Editing a minibinder against a PPOX class oxidoreductase

The binder covers a mixed surface on the PPOX class F420-dependent oxidoreductase of Kineococcus terrestris: a leucine-rich helical face, neighbouring strands and loops with exposed backbone groups, and many arginines and lysines. The binder itself is a helical protein of 73 residues.

Target sequence: MATDHPEPGERASRGPGDADFDRLAAARYVLLTTFRRDGTPVATPVWTVVDGDRLLVLTGAASGKVKRLRREPRVLLAPCRARGQRTGTDVEGRAHLLPADVGPAVLQGLADRYRLQFHALRLGEGLLRRLRRAPAPQEAFLELRVTGGAG

Starting binder sequence: GLSEDEIIDLVDIVSFFSILAFLKKKKLSPEEVRRIYEYLKNNYPSVLSIYGDFDIEELSEEDLEKAKEFLTA

Structure prediction before any mutation:
Amino acid sequence: MATDHPEPGERASRGPGDADFDRLAAARYVLLTTFRRDGTPVATPVWTVVDGDRLLVLTGAASGKVKRLRREPRVLLAPCRARGQRTGTDVEGRAHLLPADVGPAVLQGLADRYRLQFHALRLGEGLLRRLRRAPAPQEAFLELRVTGGAG
Amino acid sequence: GLSEDEIIDLVDIVSFFSILAFLKKKKLSPEEVRRIYEYLKNNYPSVLSIYGDFDIEELSEEDLEKAKEFLTA
């Protein structure tokens, strides 16, 4: 005699944050909005690597976004085109600095996802640095997480 | 083949670093620094976001000097 019961996990609820994350993870570029002390939003497009339920980002250690995130980790995240044009709505999230020892994994993920663009970026930076006789810029790595709605 | 966004990103990367190479050791006034930085923000925001994201709109003299050094070192 068969009993009526649902399959485990078949109807598992996905919160609004999971769908928002999936859209962000599928986008090739994400517009990351951080906030100045006075609340003014500053939006910058970033390259991302998907790592489970978070996105990983490379930026400069001296960047404005790192300075702002040390004070205020709340962010807005939206999918965007290469030049920052939004292709979806902002969702709430948080961004945190990662330890430097995750850097090689983040860089490898960017190389895997952006391939030729990543190599062009690294080549261009390296040639410019050599031309200027400057040290390599100090890099920082971020994780981005969607905080989800009240769903 | 490359997608439209991939082509745009490659062109932007080459153009961005070519501009910075051209600006090496140029003497720029504060207003020229602002104009060039705004041009880079508007035209190459993904590349700029990685290595040259400075908050020049809140304008400490220090941040403007960092932007000038970034553009012309």
């Amino acid at each position: 005699m068969a009993t009526d019961h649902p399959e485990p996990g078949e109807r598992a609820s996905r919160g609004p944050g999971d769908a928002d994350f999936d859209r962000l993870a599928a986008a090739r570029y994400v517009l990351l909005t951080t906030f100045r002390r006075d609340g003014t939003p500053v939006a910058t497009p970033v390259w991302t690597v998907v790592d489970g339920d978070r996105l990983l980002v490379l930026t400069g250690a001296a960047s404005g976004k790192v300075k702002r995130l040390r004070r205020e980790p709340r962010v807005l995240l939206a999918p965007c085109r290469a030049r920052g044009q939004r292709t979806g709505t902002d969702v709430e999230g948080r961004a945190h600095l990662l330890p430097a020892d995750v850097g090689p994994a983040v860089l490898q993920g960017l190389a895997d996802r952006y391939r030729l663009q990543f190599h062009a970026l690294r080549l261009g930076e390296g040639l410019l640095r050599r031309l200027r006789r400057a040290p390599a810029p100090q890099e920082a790595f971020l994780e981005l997480r969607v905080t989800g709605g009240a769903g | 083949g490359l997608s439209e966004d991939e082509i745009i990103d490659l062109v932007d990367i080459v153009s961005f670093f070519s501009i910075l190479a051209f600006l090496k050791k140029k003497k720029l006034s504060p207003e020229e620094v602002r104009r060039i930085y705004e041009y880079l923000k508007n035209n190459y925001p993904s590349v700029l976001s990685i290595y040259g994201d400075f908050d020049i709109e809140e304008l400490s003299e220090e941040d403007l000097e960092k932007a000038k050094e970034f553009l012309t070192a």

Every structure and binding change described here is a computational prediction, not an experimental observation. Each candidate is made from the current lead, initially the starting binder, and is compared with it. Edits always refer to binder residues.

1. F17W and F70W enlarge two aromatic side chains. F17, in helix 1, lies against target L121, G124, E125 and L128, while F70, in helix 4, hydrogen-bonds through its backbone to target R132. The pair is predicted to be harmless but no help, and is not kept. Both tryptophans preserve these contacts, and W17 adds a hydrogen bond to the backbone of target L121. Some packing near the start of helix 1 is lost, perhaps offsetting any gain.

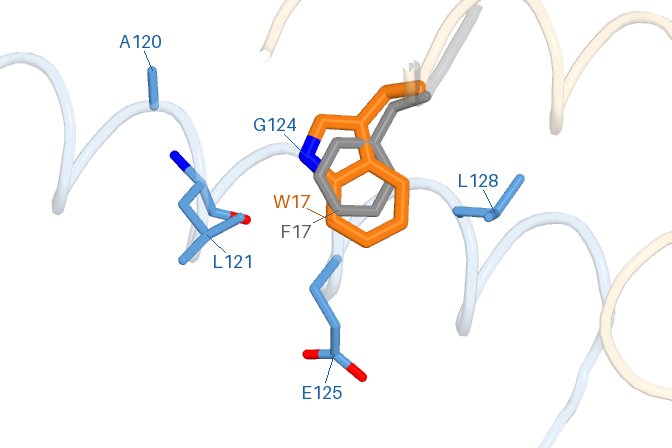
F17W, with the old side chain in gray, the new one in orange, and target A120, L121, G124, E125 and L128 in blue. Here and below, any dashes link polar atoms that lie close in one sampled model; the text follows the consensus of the predictions, so the two can differ.

2. I8V and A21P both fall in helix 1, where I8 rests on target R83 and A21 only grazes target L128 and L131. By the model, this candidate is less likely to bind, so it is dropped. V8 still meets R83 and P21 settles against both leucines, but binder L20 loses its backbone hydrogen bond to target R132, and binder K24 leaves target L131 and R132. Proline lacks an amide hydrogen and may distort the helix, although its effect is not isolated here.

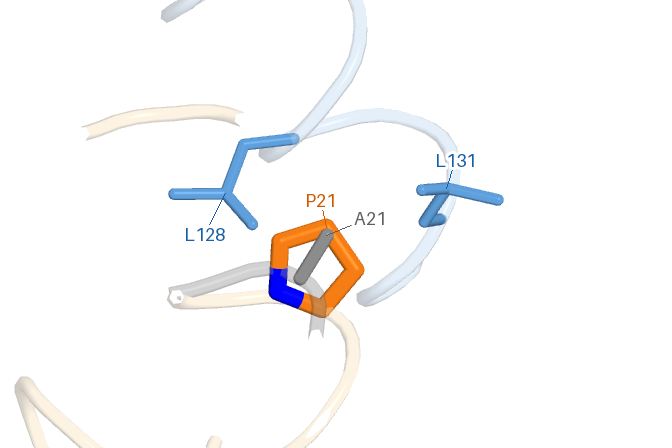
A21P beside target L128 and L131.

3. A21M lengthens the alanine that sits at the edge of target L128 and L131. Predicted binding is essentially unchanged, and the current lead stays. Methionine reaches target L127 as well as both of those leucines, so extra hydrophobic contact here seems to be worth little.

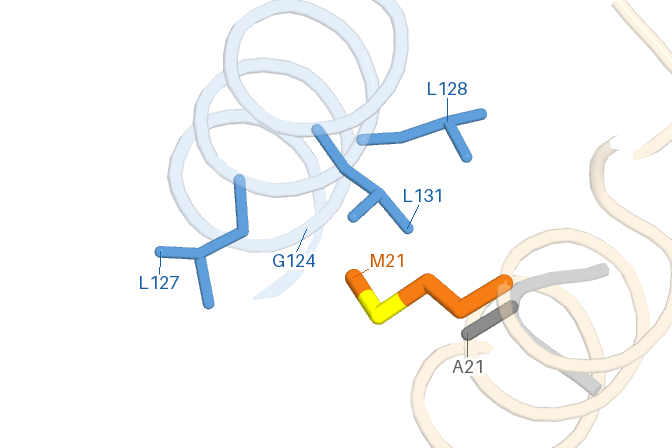
A21M with target G124, L127, L128 and L131.

4. L20Y replaces a helix 1 leucine that touches target L128 and makes a backbone hydrogen bond to target R132. The edit is predicted to impair binding severely and is discarded. Y20 keeps both contacts and also leans on R132, but binder A73 loses that arginine, binder Y51 loses its hydrogen bond to target R122, and binder L10 parts from target Q117. The larger ring may shift how the whole binder sits.

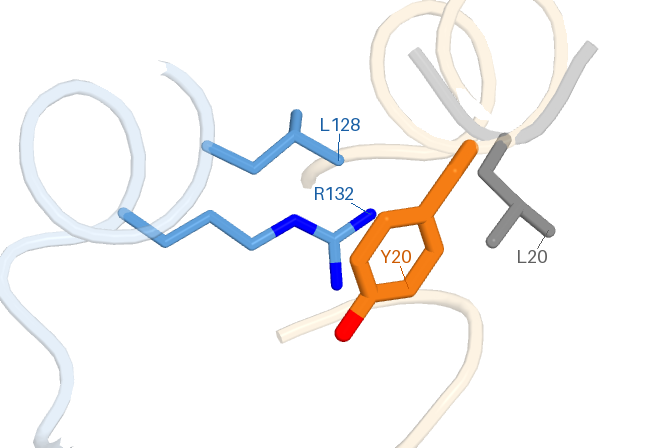
L20Y next to target L128 and R132.

5. D63L removes a helix 4 charge that lies just within reach of target K67. The model finds the candidate about as likely to bind, and it is not adopted. L63 has no lasting target contact, and binder D53 loses a hydrogen bond to the backbone of target K65. The aspartate apparently contributes little in this lead.

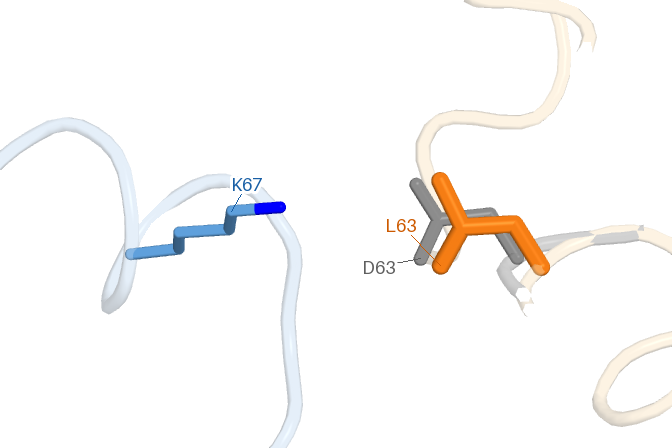
D63L near target K67.

6. F17I puts a branched aliphatic side chain in place of the ring spanning target L121, G124, E125 and L128. This is predicted to be harmful, so F17 stays. I17 reaches only G124, while binder D53 and A73 lose their packing against target S63 and R132, respectively. Since tryptophan is tolerated, the site probably needs a broad aromatic face to cover the space around the glycine.

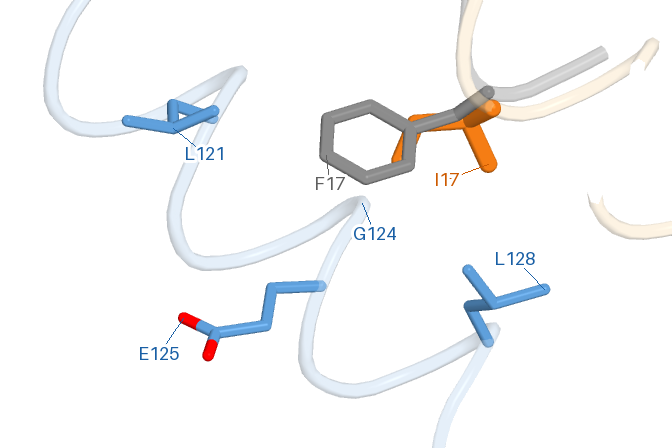
F17I with target L121, G124, E125 and L128.

7. I8M and D63I alter the isoleucine resting on target R83 and the aspartate that skims target K67. Together they are predicted to be neutral, and neither is retained. Neither new side chain holds a target contact, while binder E58 gains a salt bridge to K67. Both positions look peripheral, though that bridge could mask a loss.

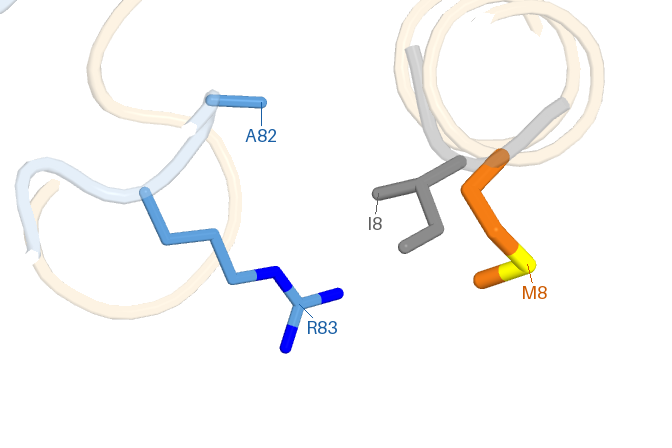
I8M beside target A82 and R83.

8. D9T and S46T place threonines in helices 1 and 3. D9 hydrogen-bonds to target Y29 and W47 and lies against Y29 and Q117; S46 hydrogen-bonds to the backbone of target A82. The pair is predicted to improve binding, and this candidate becomes the current lead. T9 keeps the Y29 hydrogen bond and the Q117 contact but gives up W47. T46 keeps its hydrogen bond and adds packing against target P45 and W47, and binder D5 gains a hydrogen bond to the A82 backbone. Threonine's hydroxyl and methyl plausibly suit this partly polar patch, but neither edit can be credited alone.

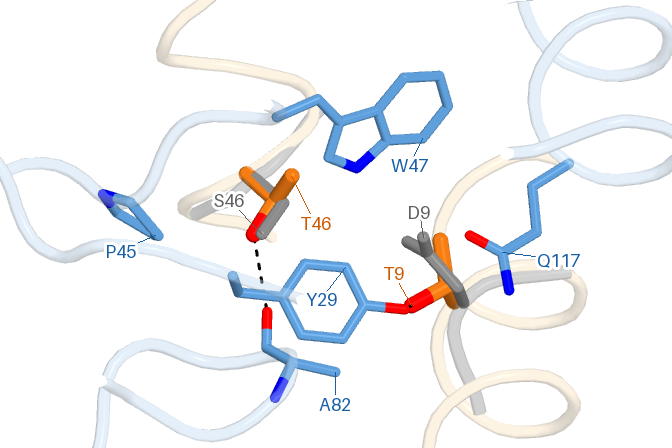
D9T and S46T among target Y29, P45, W47, A82 and Q117.

9. E57D shortens a loop glutamate that forms a salt bridge with target R36. The edit is predicted to be harmless, without benefit, and is set aside. D57 no longer holds the arginine, which suggests that this bridge is dispensable, perhaps because binder D55 also pairs with R36.

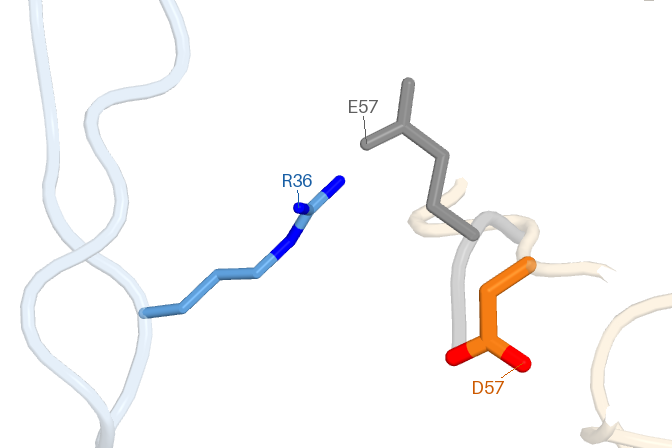
E57D near target R36.

10. K25G and K27E replace two loop lysines that have no persistent contact with the target. Predicted binding stays about level, leaving the current lead in place. The new residues make no stable contact either. Reducing positive charge might suit so basic a surface, but these positions are probably too distant to matter.

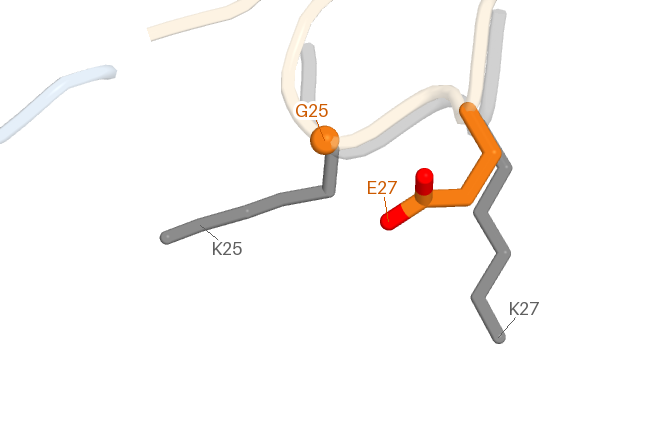
K25G and K27E, with no target residue close enough to draw.

11. N42K adds a positive charge in helix 2, where the asparagine does not engage the target. By the model, the candidate is neither more nor less likely to bind, and it is not kept. K42 also stays clear. Elsewhere, binder D63 gains a salt bridge to target K67, while binder I13 and T46 lose contact with target W47 and P45, respectively; these shifts may cancel.

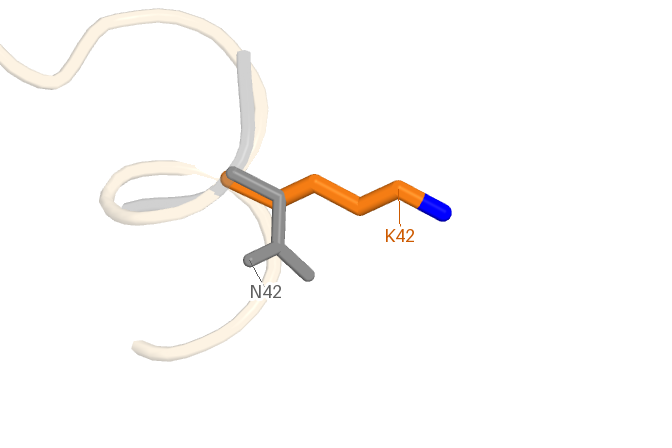
N42K, with no target residue near enough to show.

12. E6M and Y51F remove polar groups from helices 1 and 3. E6 touches target Q117 and R28, forming a salt bridge with the latter. Y51 nestles against target L121, E125 and P137 and hydrogen-bonds to target R122. The combination is predicted to impair binding and is dropped. M6 retains only Q117, and F51 only L121 and E125. Losing either arginine partner could explain the result, and the two effects cannot be separated.

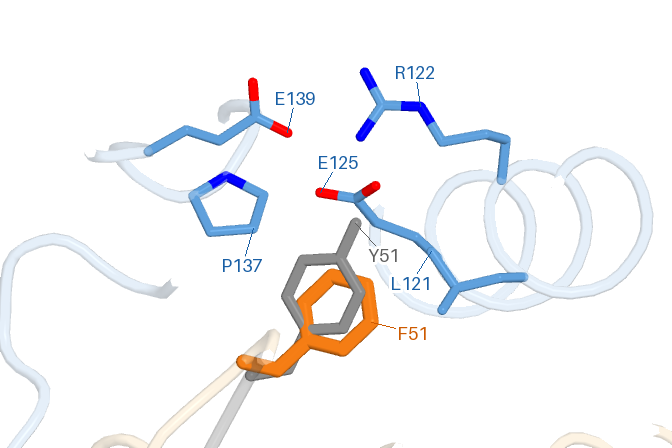
Y51F with target L121, R122, E125, P137 and E139.

13. K25G, now alone, removes a loop side chain with no regular target partner. It is predicted to make no real difference, so the lysine stays. G25 is likewise out of contact, while binder E58 gains a bridge to target K67 and binder I13 loses target W47. As in candidate 10, the position appears permissive.

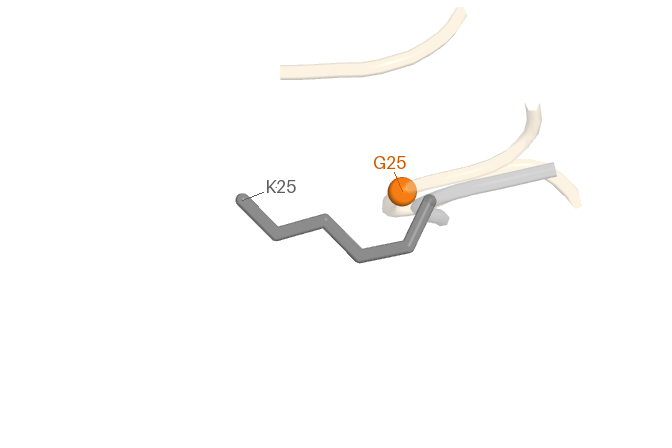
K25G, with no target residue within drawing range.

14. L59N swaps a loop leucine that makes no sustained target contact for a small polar residue. The edit is predicted to be helpful and joins D9T and S46T in the current lead. N59 does not engage the target either, but binder E6 gains a backbone hydrogen bond to target Q117, and binder D63 a salt bridge to target K67. That bridge also appears without benefit in candidate 11. A change in loop shape is possible, but the contacts do not clearly explain the gain.

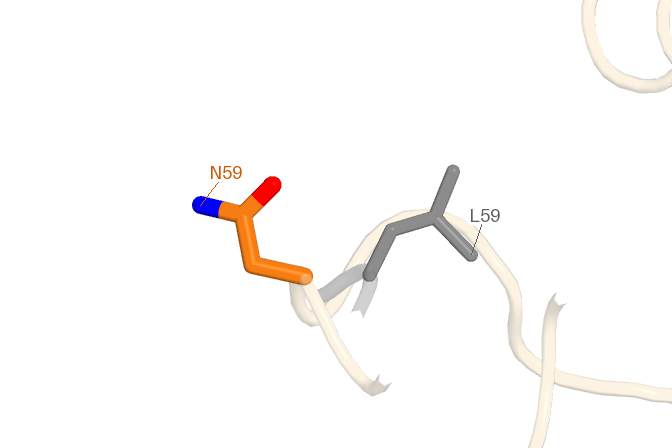
L59N, with no target residue close enough to appear.

15. D12Y and E57P replace two acids that form salt bridges, D12 in helix 1 with target R83 and E57 in a loop with target R36. This candidate is far less likely to bind, by the model, and is discarded. Y12 lies against R83 and hydrogen-bonds to it without pairing its charge, P57 makes no stable contact, and binder D5 trades its bridge with target R81 for one with target R28. Because E57D loses R36 harmlessly, the likelier causes are the change at position 12, proline's constraint on the loop, or both.

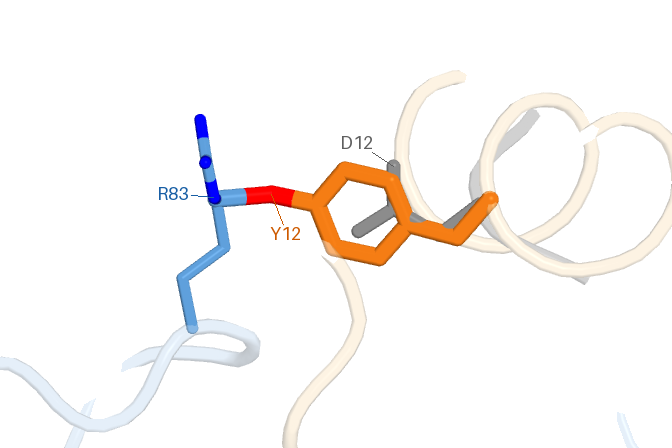
D12Y beside target R83.

16. I8N puts a polar amide in place of the helix 1 isoleucine touching target R83. The edit is predicted to be harmless but brings no advantage, and the current lead stands. N8 loses R83, binder D5 exchanges its contacts with target R81 and its packing against target A82 for a hydrogen bond to target Y29, and binder V47 meets target L121. Together with I8M, this suggests that packing from position 8 is optional.

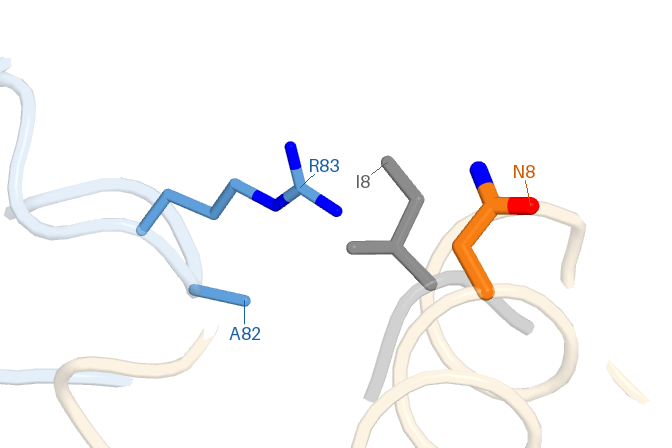
I8N next to target A82 and R83.

The best design overall is candidate 14, which carries D9T, S46T and L59N. It is predicted to bind better than the starting binder, and its interface is modelled with confidence.

Final binder sequence: GLSEDEIITLVDIVSFFSILAFLKKKKLSPEEVRRIYEYLKNNYPTVLSIYGDFDIEENSEEDLEKAKEFLTA

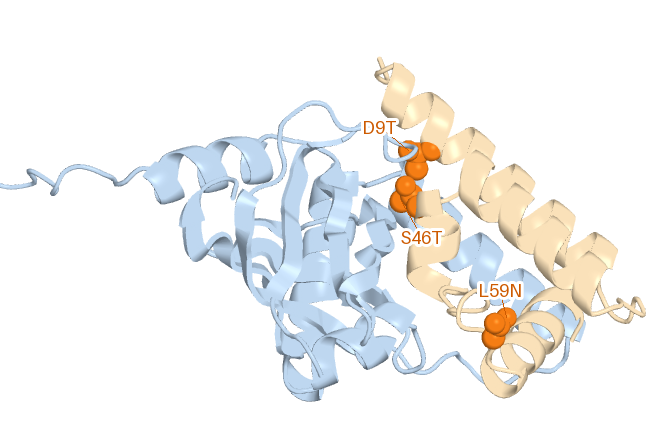
The final complex, with the target in pale blue, the binder in pale orange and the side chains changed by D9T, S46T and L59N as orange spheres.

Against this target, the predictions favor a hydrophobic stripe on binder helix 1, made of L10, I13, F17 and L20, laid along the target surface from L116 to L128. Binder position 17 does better with an aromatic ring than with isoleucine, and position 20 does much better with leucine than with tyrosine. Threonines at binder positions 9 and 46 are favored as a pair, near target Y29, P45 and W47. Binder S49, I50 and D53 hydrogen-bond to the target backbone, though no edit tests them, and asparagine is preferred to leucine at position 59 for reasons that remain unclear.

Around this core, the predictions favor keeping polar partners for the target's arginines: acids at binder positions 6 and 12, and tyrosine at 51. That evidence comes from paired edits, as does the case for avoiding proline at 21 and 57. The changes tried at binder positions 8, 25, 27, 42, 63 and 70 show no predicted benefit, and neither does extra hydrophobic bulk at 21.